# Exploring a minibinder for an NTF2-related export protein-like target

The target, an NTF2-related export protein-like protein from Temnothorax: MVLCIFNAYDFDNKHLQNLLDPTIAKVRDFTQLYYEFLDNNRDMVLSMYVDHSFVIWNEHTIAGKEEIKNLWQKLPTSRHMMDSFEAYAIAADQTIFMVKINGFVEYEGYRRLKIRNNLMITAVDNSLKVVNDSIRVTLDNITTSL

The starting binder, 90 residues long: MEDLLDIPDGDKLTKKELKAIKKAFKKVYKNGGTAEELIALAQSFSEYGEELLEVVKKARKLKKKAKSEKEAKEKVVELFIEFFDKLINQ

Co-folded model of the target and the binder:
């Protein structure tokens, strides 16, 4: 959903969700940077959180910047490959955005896995921050179907 | 590390995943989150079932009727906790 177009009309028309909008473009660019940091410079990703940020990683809830730092340090080096994403405003005041991502992730030493992310992003002091990253990683069944 | 890479093989949320989601709602509420943030979190999981979409609609009605942000977030978090408890205890 694009924020400026998602008001009353969006209730009845879902195909408008990915229309370009300067605010949504900023959220998309922020999200791309987030994954670039996770893959290539994990120390920098912590600057994209607030003190009360949390991550859901499958069955694990990781709350607070220090615990999130520990999570990223425990996971192998990653390479994210986004197949699709949608960014949309949740509230009309443009203070909360959701980014929905589907794709794949490769962790070093593991075969490719499916990933679904939902980012809750808020505007804080003229910058964007990730308040929540809800991550579900599952087996990629391509090999199984052969 | 081992627990993190115990990867599920299905599209449906497991009981352990539902417990993690429930914990996340409590965290948002405890950390001063708004009713809008609680609803946004619930919407992020709506792809996992139509039942949650109906609960989100009910949460939006509760928020609209609430007389204050405090009342809105109390009612909304209660609604989502009850819903996830129902799913966990099936």

The site centers on target strands carrying Phe54, Ile56, Ser134 and Arg136, bordered by loops and a helix. The binder covers it with an N-terminal loop and its first two helices. All structures and binding effects here are computed, not measured.

Each round modifies the incumbent, the best design so far. Substituted residues belong to the binder, and the partners they touch belong to the target.

## Round 1: Asp6Asn and Ala24Leu

Loop residue Asp6 has no steady partner, while Ala24 in helix 1 rests on target Phe54 and Ile56. How does this pair fare?

Prediction: The design ranks far lower, with no reliable binding arrangement. Crowding at position 24 is plausible, but this round cannot separate the substitutions.

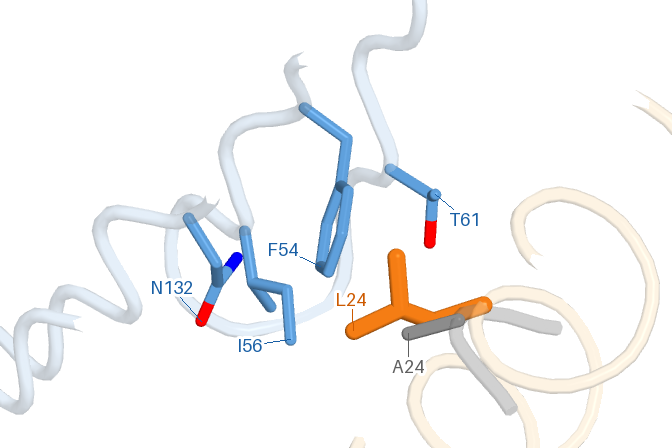
Ala24Leu near Phe54 and Ile56, with the old side chain gray, the new one orange and target residues blue. Here and below, any dashes link polar atoms that lie close in one sampled model; the description keeps to bonds found in a majority of the models.

## Round 2: Ala24Leu

What happens when only the alanine against target Phe54 and Ile56 changes?

Prediction: Leucine alone is strongly deleterious, again leaving the complex uncertain. The helix probably lies too close to the strand to admit this larger side chain.

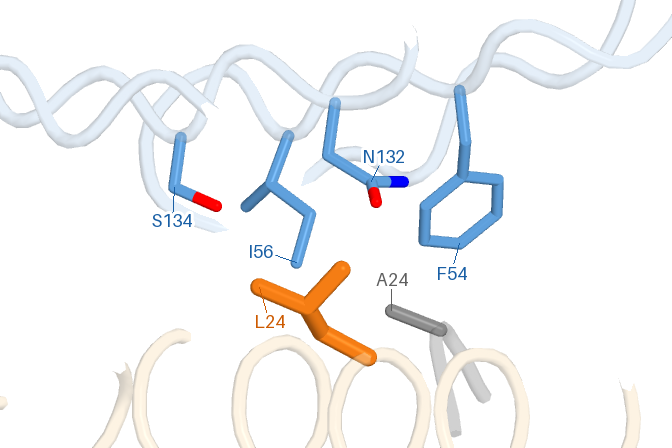
Ala24Leu beside target Phe54, Ile56, Asn132 and Ser134.

## Round 3: Phe45Asn and Tyr48Phe

In helix 2, Phe45 lies against target Ile56 and Ser134, and Tyr48 grazes Arg116 and Arg136. What follows from replacing both?

Prediction: The variant ranks lower. Asn45 only brushes Asn118 and Ser134, and Phe48 has no steady partner. Lost aromatic cover over Ile56 may contribute.

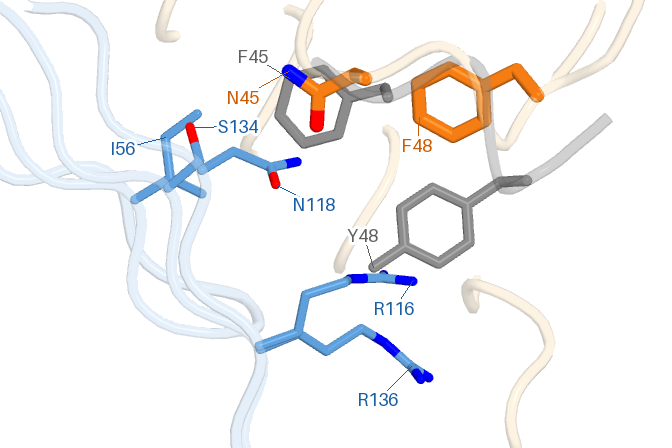
Phe45Asn and Tyr48Phe near target Ile56, Ser134 and Arg136.

## Round 4: Ile7Tyr, Leu13Thr and Phe45Val

In the loop, Ile7 nestles against target Leu113, Val137, Thr138 and Leu139, and Leu13 against Arg136. Phe45 covers Ile56 and Ser134. What does reshaping all three do?

Prediction: The combination is very harmful, and no dependable complex emerges. Tyrosine may be too bulky, or the smaller replacements may leave gaps.

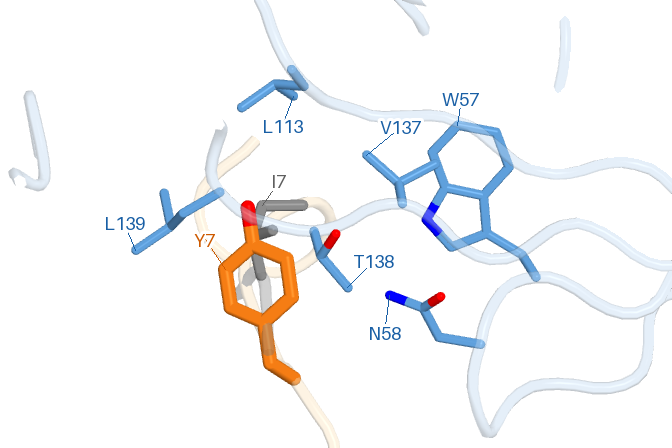
Ile7Tyr among target Leu113, Val137, Thr138 and Leu139.

## Round 5: Leu41Val, Glu47Gln and Tyr48Arg

Along helix 2, Leu41 meets target Phe54, Glu47 skims Lys100, Arg116 and Asn118, and Tyr48 skims Arg116 and Arg136. Where does this trio rank?

Prediction: It ranks far lower despite new contacts. Val41 adds Met120, Gln47 hydrogen-bonds to Asn117 and Asn118, and Arg48 to Ser134 and nearby backbone. The added positive charge near target arginines may outweigh these gains.

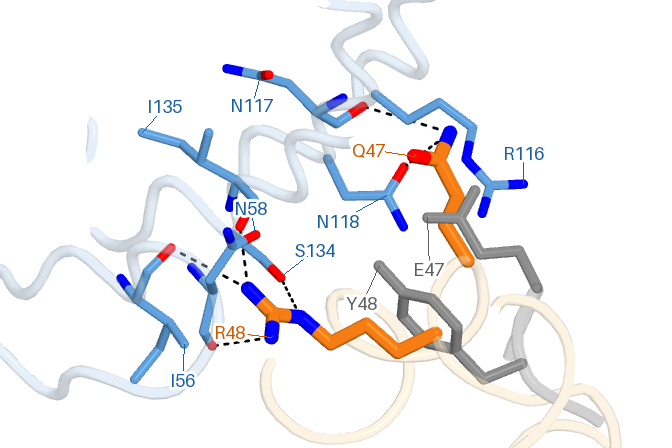
Glu47Gln and Tyr48Arg near target Asn117, Asn118 and Ser134, with the old binder laid onto the new pose.

## Round 6: Asp9Glu, Ala20Ser and Tyr48Phe

Loop residue Asp9 touches target Leu139. Ala20 in helix 1 meets Glu59 and hydrogen-bonds through its backbone to Thr61, while Tyr48 grazes Arg116 and Arg136. What is the net effect?

Prediction: Binding is predicted to be much weaker. Glu9 keeps Leu139, Ser20 adds hydrogen bonds to Glu59 and Thr61, and Phe48 lacks a steady partner. Binder Phe45 loses Ile56 and Ser134, suggesting a shifted fit with no clear single cause.

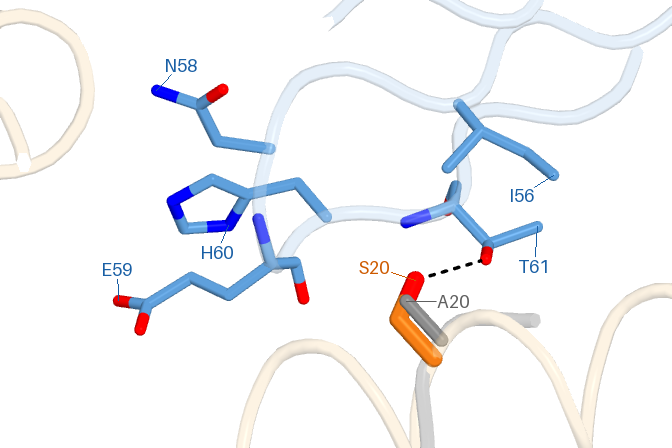
Ala20Ser beside target Glu59, His60 and Thr61.

## Round 7: Glu17Ala

Glu17 in helix 1 lies against target Glu59 and forms a salt bridge with Arg136. How does alanine compare?

Prediction: The design falls far below the incumbent. Ala17 hardly reaches Glu59, and binder Gly10 and Leu13 also lose Arg136. The glutamate probably holds that arginine where the loop can grip it.

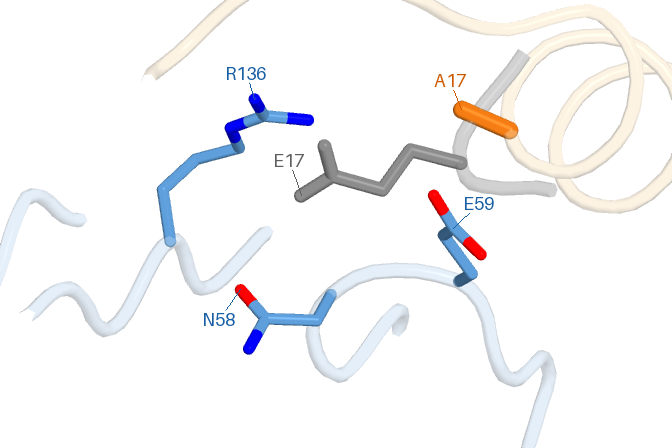
Glu17Ala near target Asn58, Glu59 and Arg136.

## Round 8: Leu13Met

Leu13 leans on target Arg136 from the loop. Does it matter which hydrophobic residue sits here?

Prediction: Methionine is deleterious. It makes only glancing contact with Arg136, and binder Leu5 loses target Pro76. Branched leucine may support the arginine better than a flexible chain does.

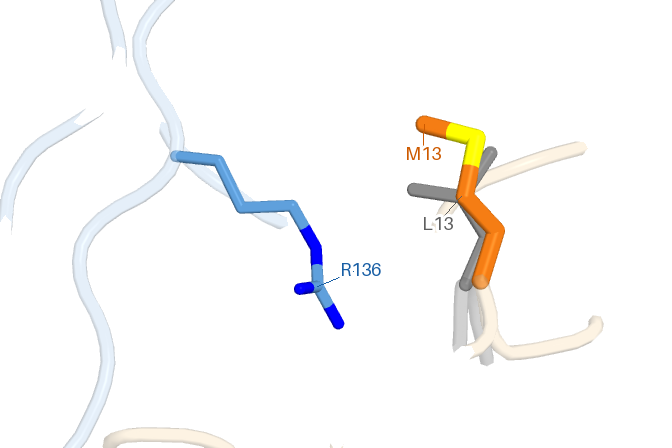
Leu13Met next to target Arg136.

## Round 9: Ile21Leu

Ile21 in helix 1 just reaches target Ile56. What does its isomer do?

Prediction: The variant is expected to bind more weakly. Leu21 touches Ile56 just as lightly, so the contacts do not explain the result.

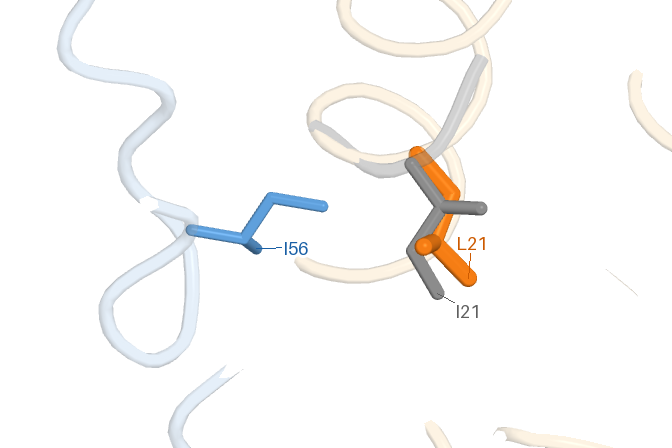
Ile21Leu next to target Ile56.

## Round 10: Glu17Asn

Glu17 pairs with target Arg136, beside Glu59. How does a neutral, polar replacement perform?

Prediction: Asparagine is strongly deleterious. It hydrogen-bonds to the Asn58 backbone, but its predecessor's salt bridge is gone, as is binder Gly10's bond to Arg136. Although binder Asp11 now pairs with that arginine, charge and reach at position 17 appear hard to replace.

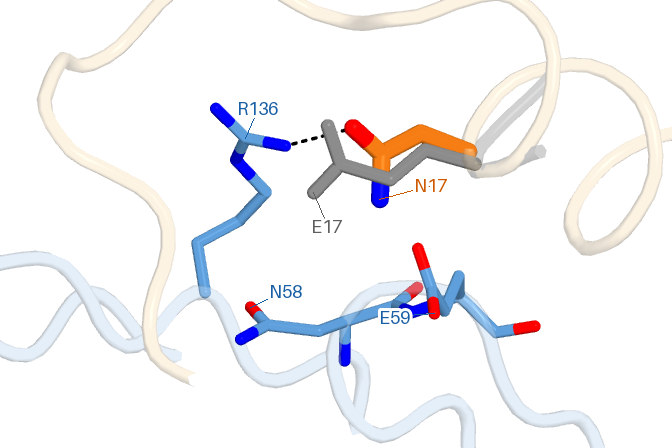
Glu17Asn near target Asn58, Glu59 and Arg136.

## Round 11: Ile7Lys and Glu37Arg

Ile7 sits against target Leu113 and Val137 through Leu139, while Glu37 in helix 2 brushes Ile96, Met120 and Thr122. How are two positive charges received?

Prediction: The pair ranks far lower and yields no trustworthy pose. Both charges would face largely nonpolar surfaces, so either could be responsible.

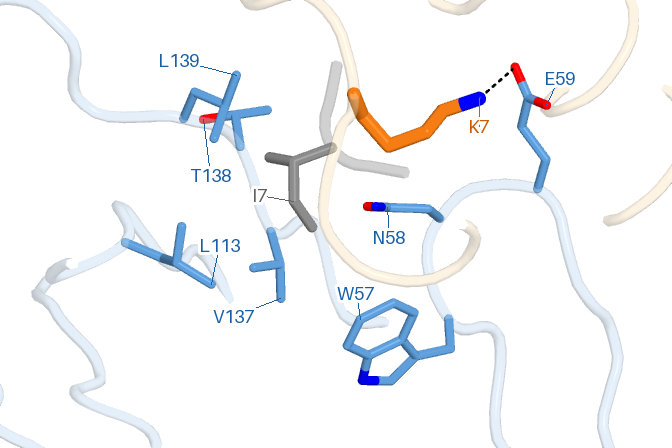
Ile7Lys among target Leu113, Val137, Thr138 and Leu139.

## Round 12: Ile7Val

Ile7 occupies the patch formed by target Leu113, Val137, Thr138 and Leu139. What does removing one carbon do?

Prediction: Valine is beneficial, and this design becomes the incumbent. Val7 keeps the same partners, while binder Leu5 gains target Leu75. A compact hydrophobic side chain may let the loop settle more comfortably.

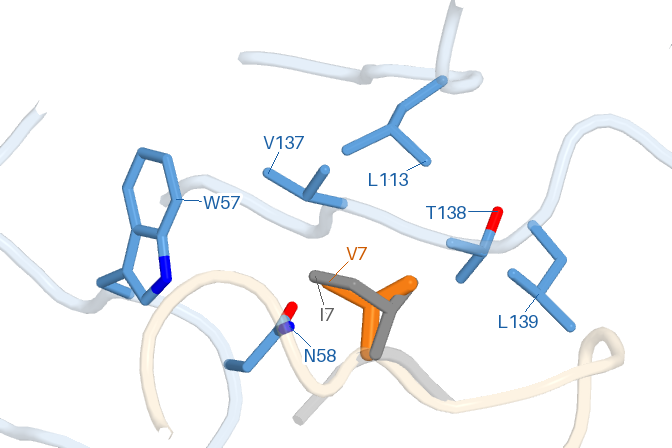
Ile7Val among target Leu113, Val137, Thr138 and Leu139.

## Round 13: Asp3Glu and Lys16Arg

Target Glu59 lies near the like charge of loop residue Asp3 and touches Lys16 in helix 1. What comes of two charge-preserving substitutions?

Prediction: Together they are neutral and are not kept. Arg16 forms a salt bridge with Glu59, but Glu3 retains the nearby negative charge. An exposed ion pair may add little.

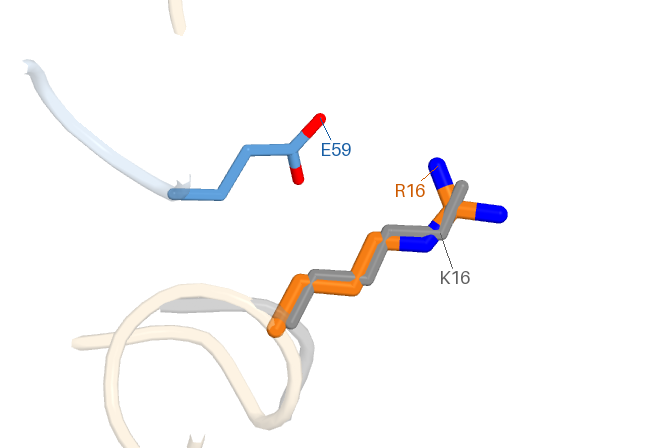
Lys16Arg beside target Glu59.

## Round 14: Glu47Asn

In the incumbent, Glu47 of helix 2 forms salt bridges with target Lys100 and Arg116. What happens without its charge?

Prediction: The change is harmless but brings no gain, so the incumbent stays. Asn47 merely skims Lys100, Arg116 and Asn118, suggesting that these bridges contribute little.

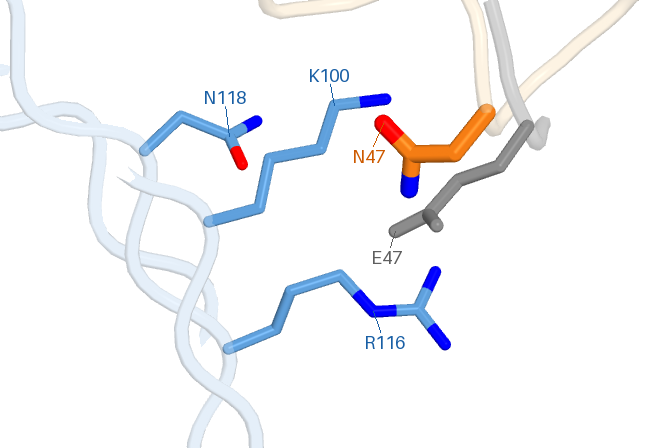
Glu47Asn near target Lys100, Arg116 and Asn118.

## Round 15: Asp9Gln and Glu17His

Asp9 now touches target Leu139 and hydrogen-bonds to Asn141. Glu17 meets Asn58 and Glu59 and pairs with Arg136. How does exchanging both acids turn out?

Prediction: The design ranks lower. Gln9 keeps only faint contacts. His17 hydrogen-bonds to Arg136, yet binder Gly10 and Leu13 lose that arginine. This fits a need for glutamate, though position 9 may share the cost.

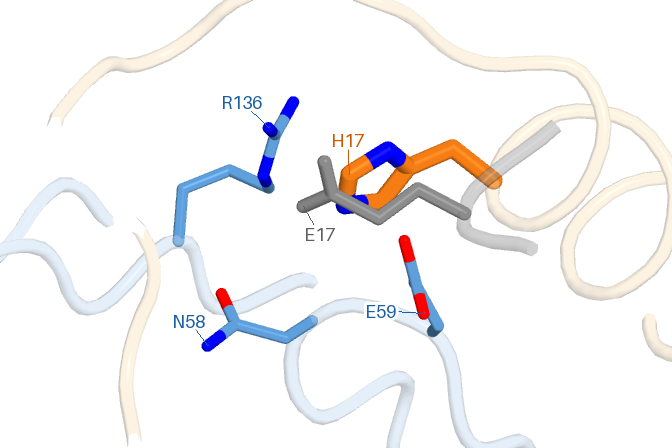
Glu17His near target Asn58, Glu59 and Arg136.

## Round 16: Leu4Val and Pro8Ala

Loop residue Leu4 lies among target Trp57, His60, Leu71, Lys74 and Leu75, and Pro8 shares a backbone hydrogen bond with Leu139. What do smaller residues do here?

Prediction: Modelled binding is much weaker. Val4 retains only Leu75, while Ala8 touches Arg136 and bonds to the Val137 backbone instead. An underfilled pocket and a displaced loop may both contribute.

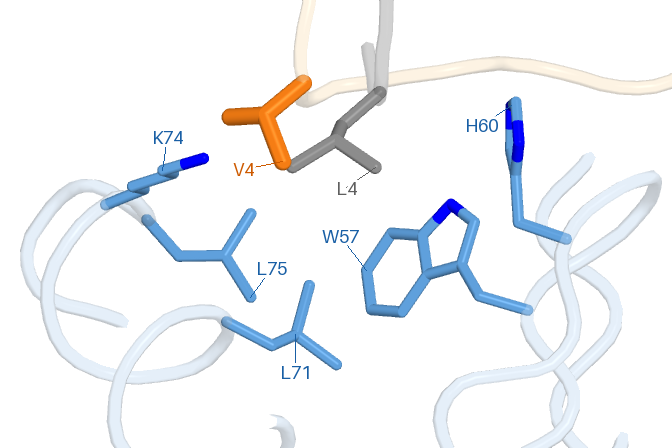
Leu4Val among target Trp57, His60, Leu71, Lys74 and Leu75.

## Round 17: Asp3Asn, Gln43Met and Phe45Tyr

Asp3 sits near negatively charged target Glu59. In helix 2, Gln43 grazes Tyr88, and Phe45 covers Ile56 and Ser134. How does this combination compare?

Prediction: It ranks higher and becomes the incumbent. Asn3 removes the like charge, Met43 reaches Phe11 and Ile90, and Tyr45 keeps the ring's contacts while hydrogen-bonding to Ser134. Each could help, but none is tested alone.

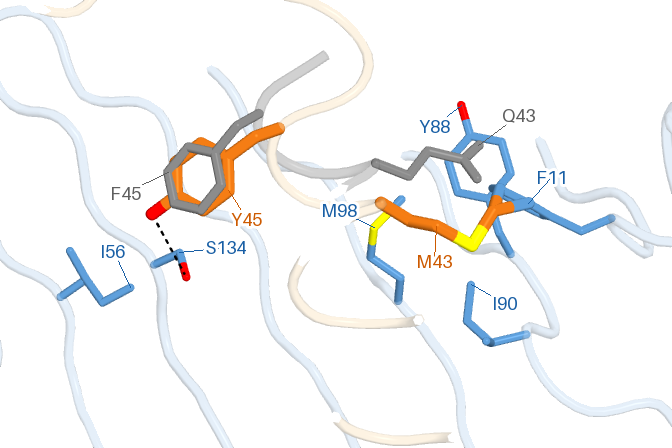
Phe45Tyr and Gln43Met near target Phe11, Ile56, Ile90 and Ser134.

## Round 18: Val28Met and Glu36Leu

Val28 in helix 1 touches target Phe54, and Glu36 in helix 2 lies against Ala91 and Ile96. What is the effect of methionine and leucine here?

Prediction: The design is predicted to bind more tightly, and both substitutions are kept. Met28 extends to Met120 while retaining Phe54. Leu36 meets Ala91 and Ile90, which binder Met43 gives up. Together they probably suit this nonpolar surface better.

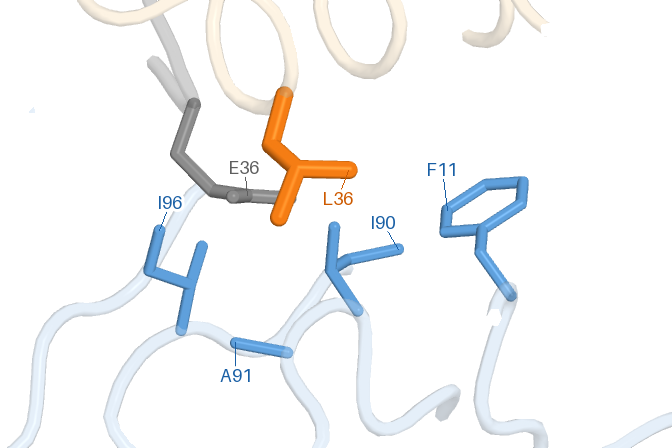
Glu36Leu near target Ile90, Ala91 and Ile96.

## The final design

The best design overall: MENLLDVPDGDKLTKKELKAIKKAFKKMYKNGGTALELIALAMSYSEYGEELLEVVKKARKLKKKAKSEKEAKEKVVELFIEFFDKLINQ

It carries Asp3Asn, Ile7Val, Val28Met, Glu36Leu, Gln43Met and Phe45Tyr. It ranks far higher than the start, and its interface is predicted with confidence.

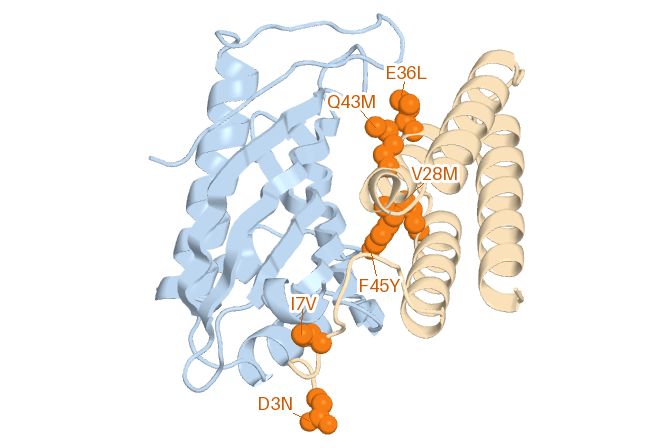
The final complex, with the target pale blue, the binder pale orange and side chains that differ from the start as orange spheres.

## What this target wants from a binder

In the binder's loop, the predictions favor closely fitting hydrophobic residues: valine at 7 against target Leu113 and Val137 through Leu139, and leucine at 13 against Arg136. Leu4 and Pro8 also look worth keeping, although they are only tested together.

In helix 1, they favor glutamate at 17 to pair with target Arg136, and small alanine at 24 over Phe54 and Ile56. Isoleucine is preferred to leucine at 21, for unclear reasons.

With evidence only from combined substitutions, they favor an aromatic ring at binder position 45 over target Ile56, a neutral residue at 3, and hydrophobic side chains at 28, 36 and 43 facing target Met120, Ile90 and Phe11 respectively. Every variant replacing binder Tyr48 ranks lower, though none isolates it.

The predictions argue against bulk at binder position 24, loss of the charge at 17 and, less certainly, large or charged residues at 7. Extra polar contacts are no guarantee of improvement: salt bridges from positions 16 and 47 appear to matter little, and designs that gain hydrogen bonds can still rank far lower.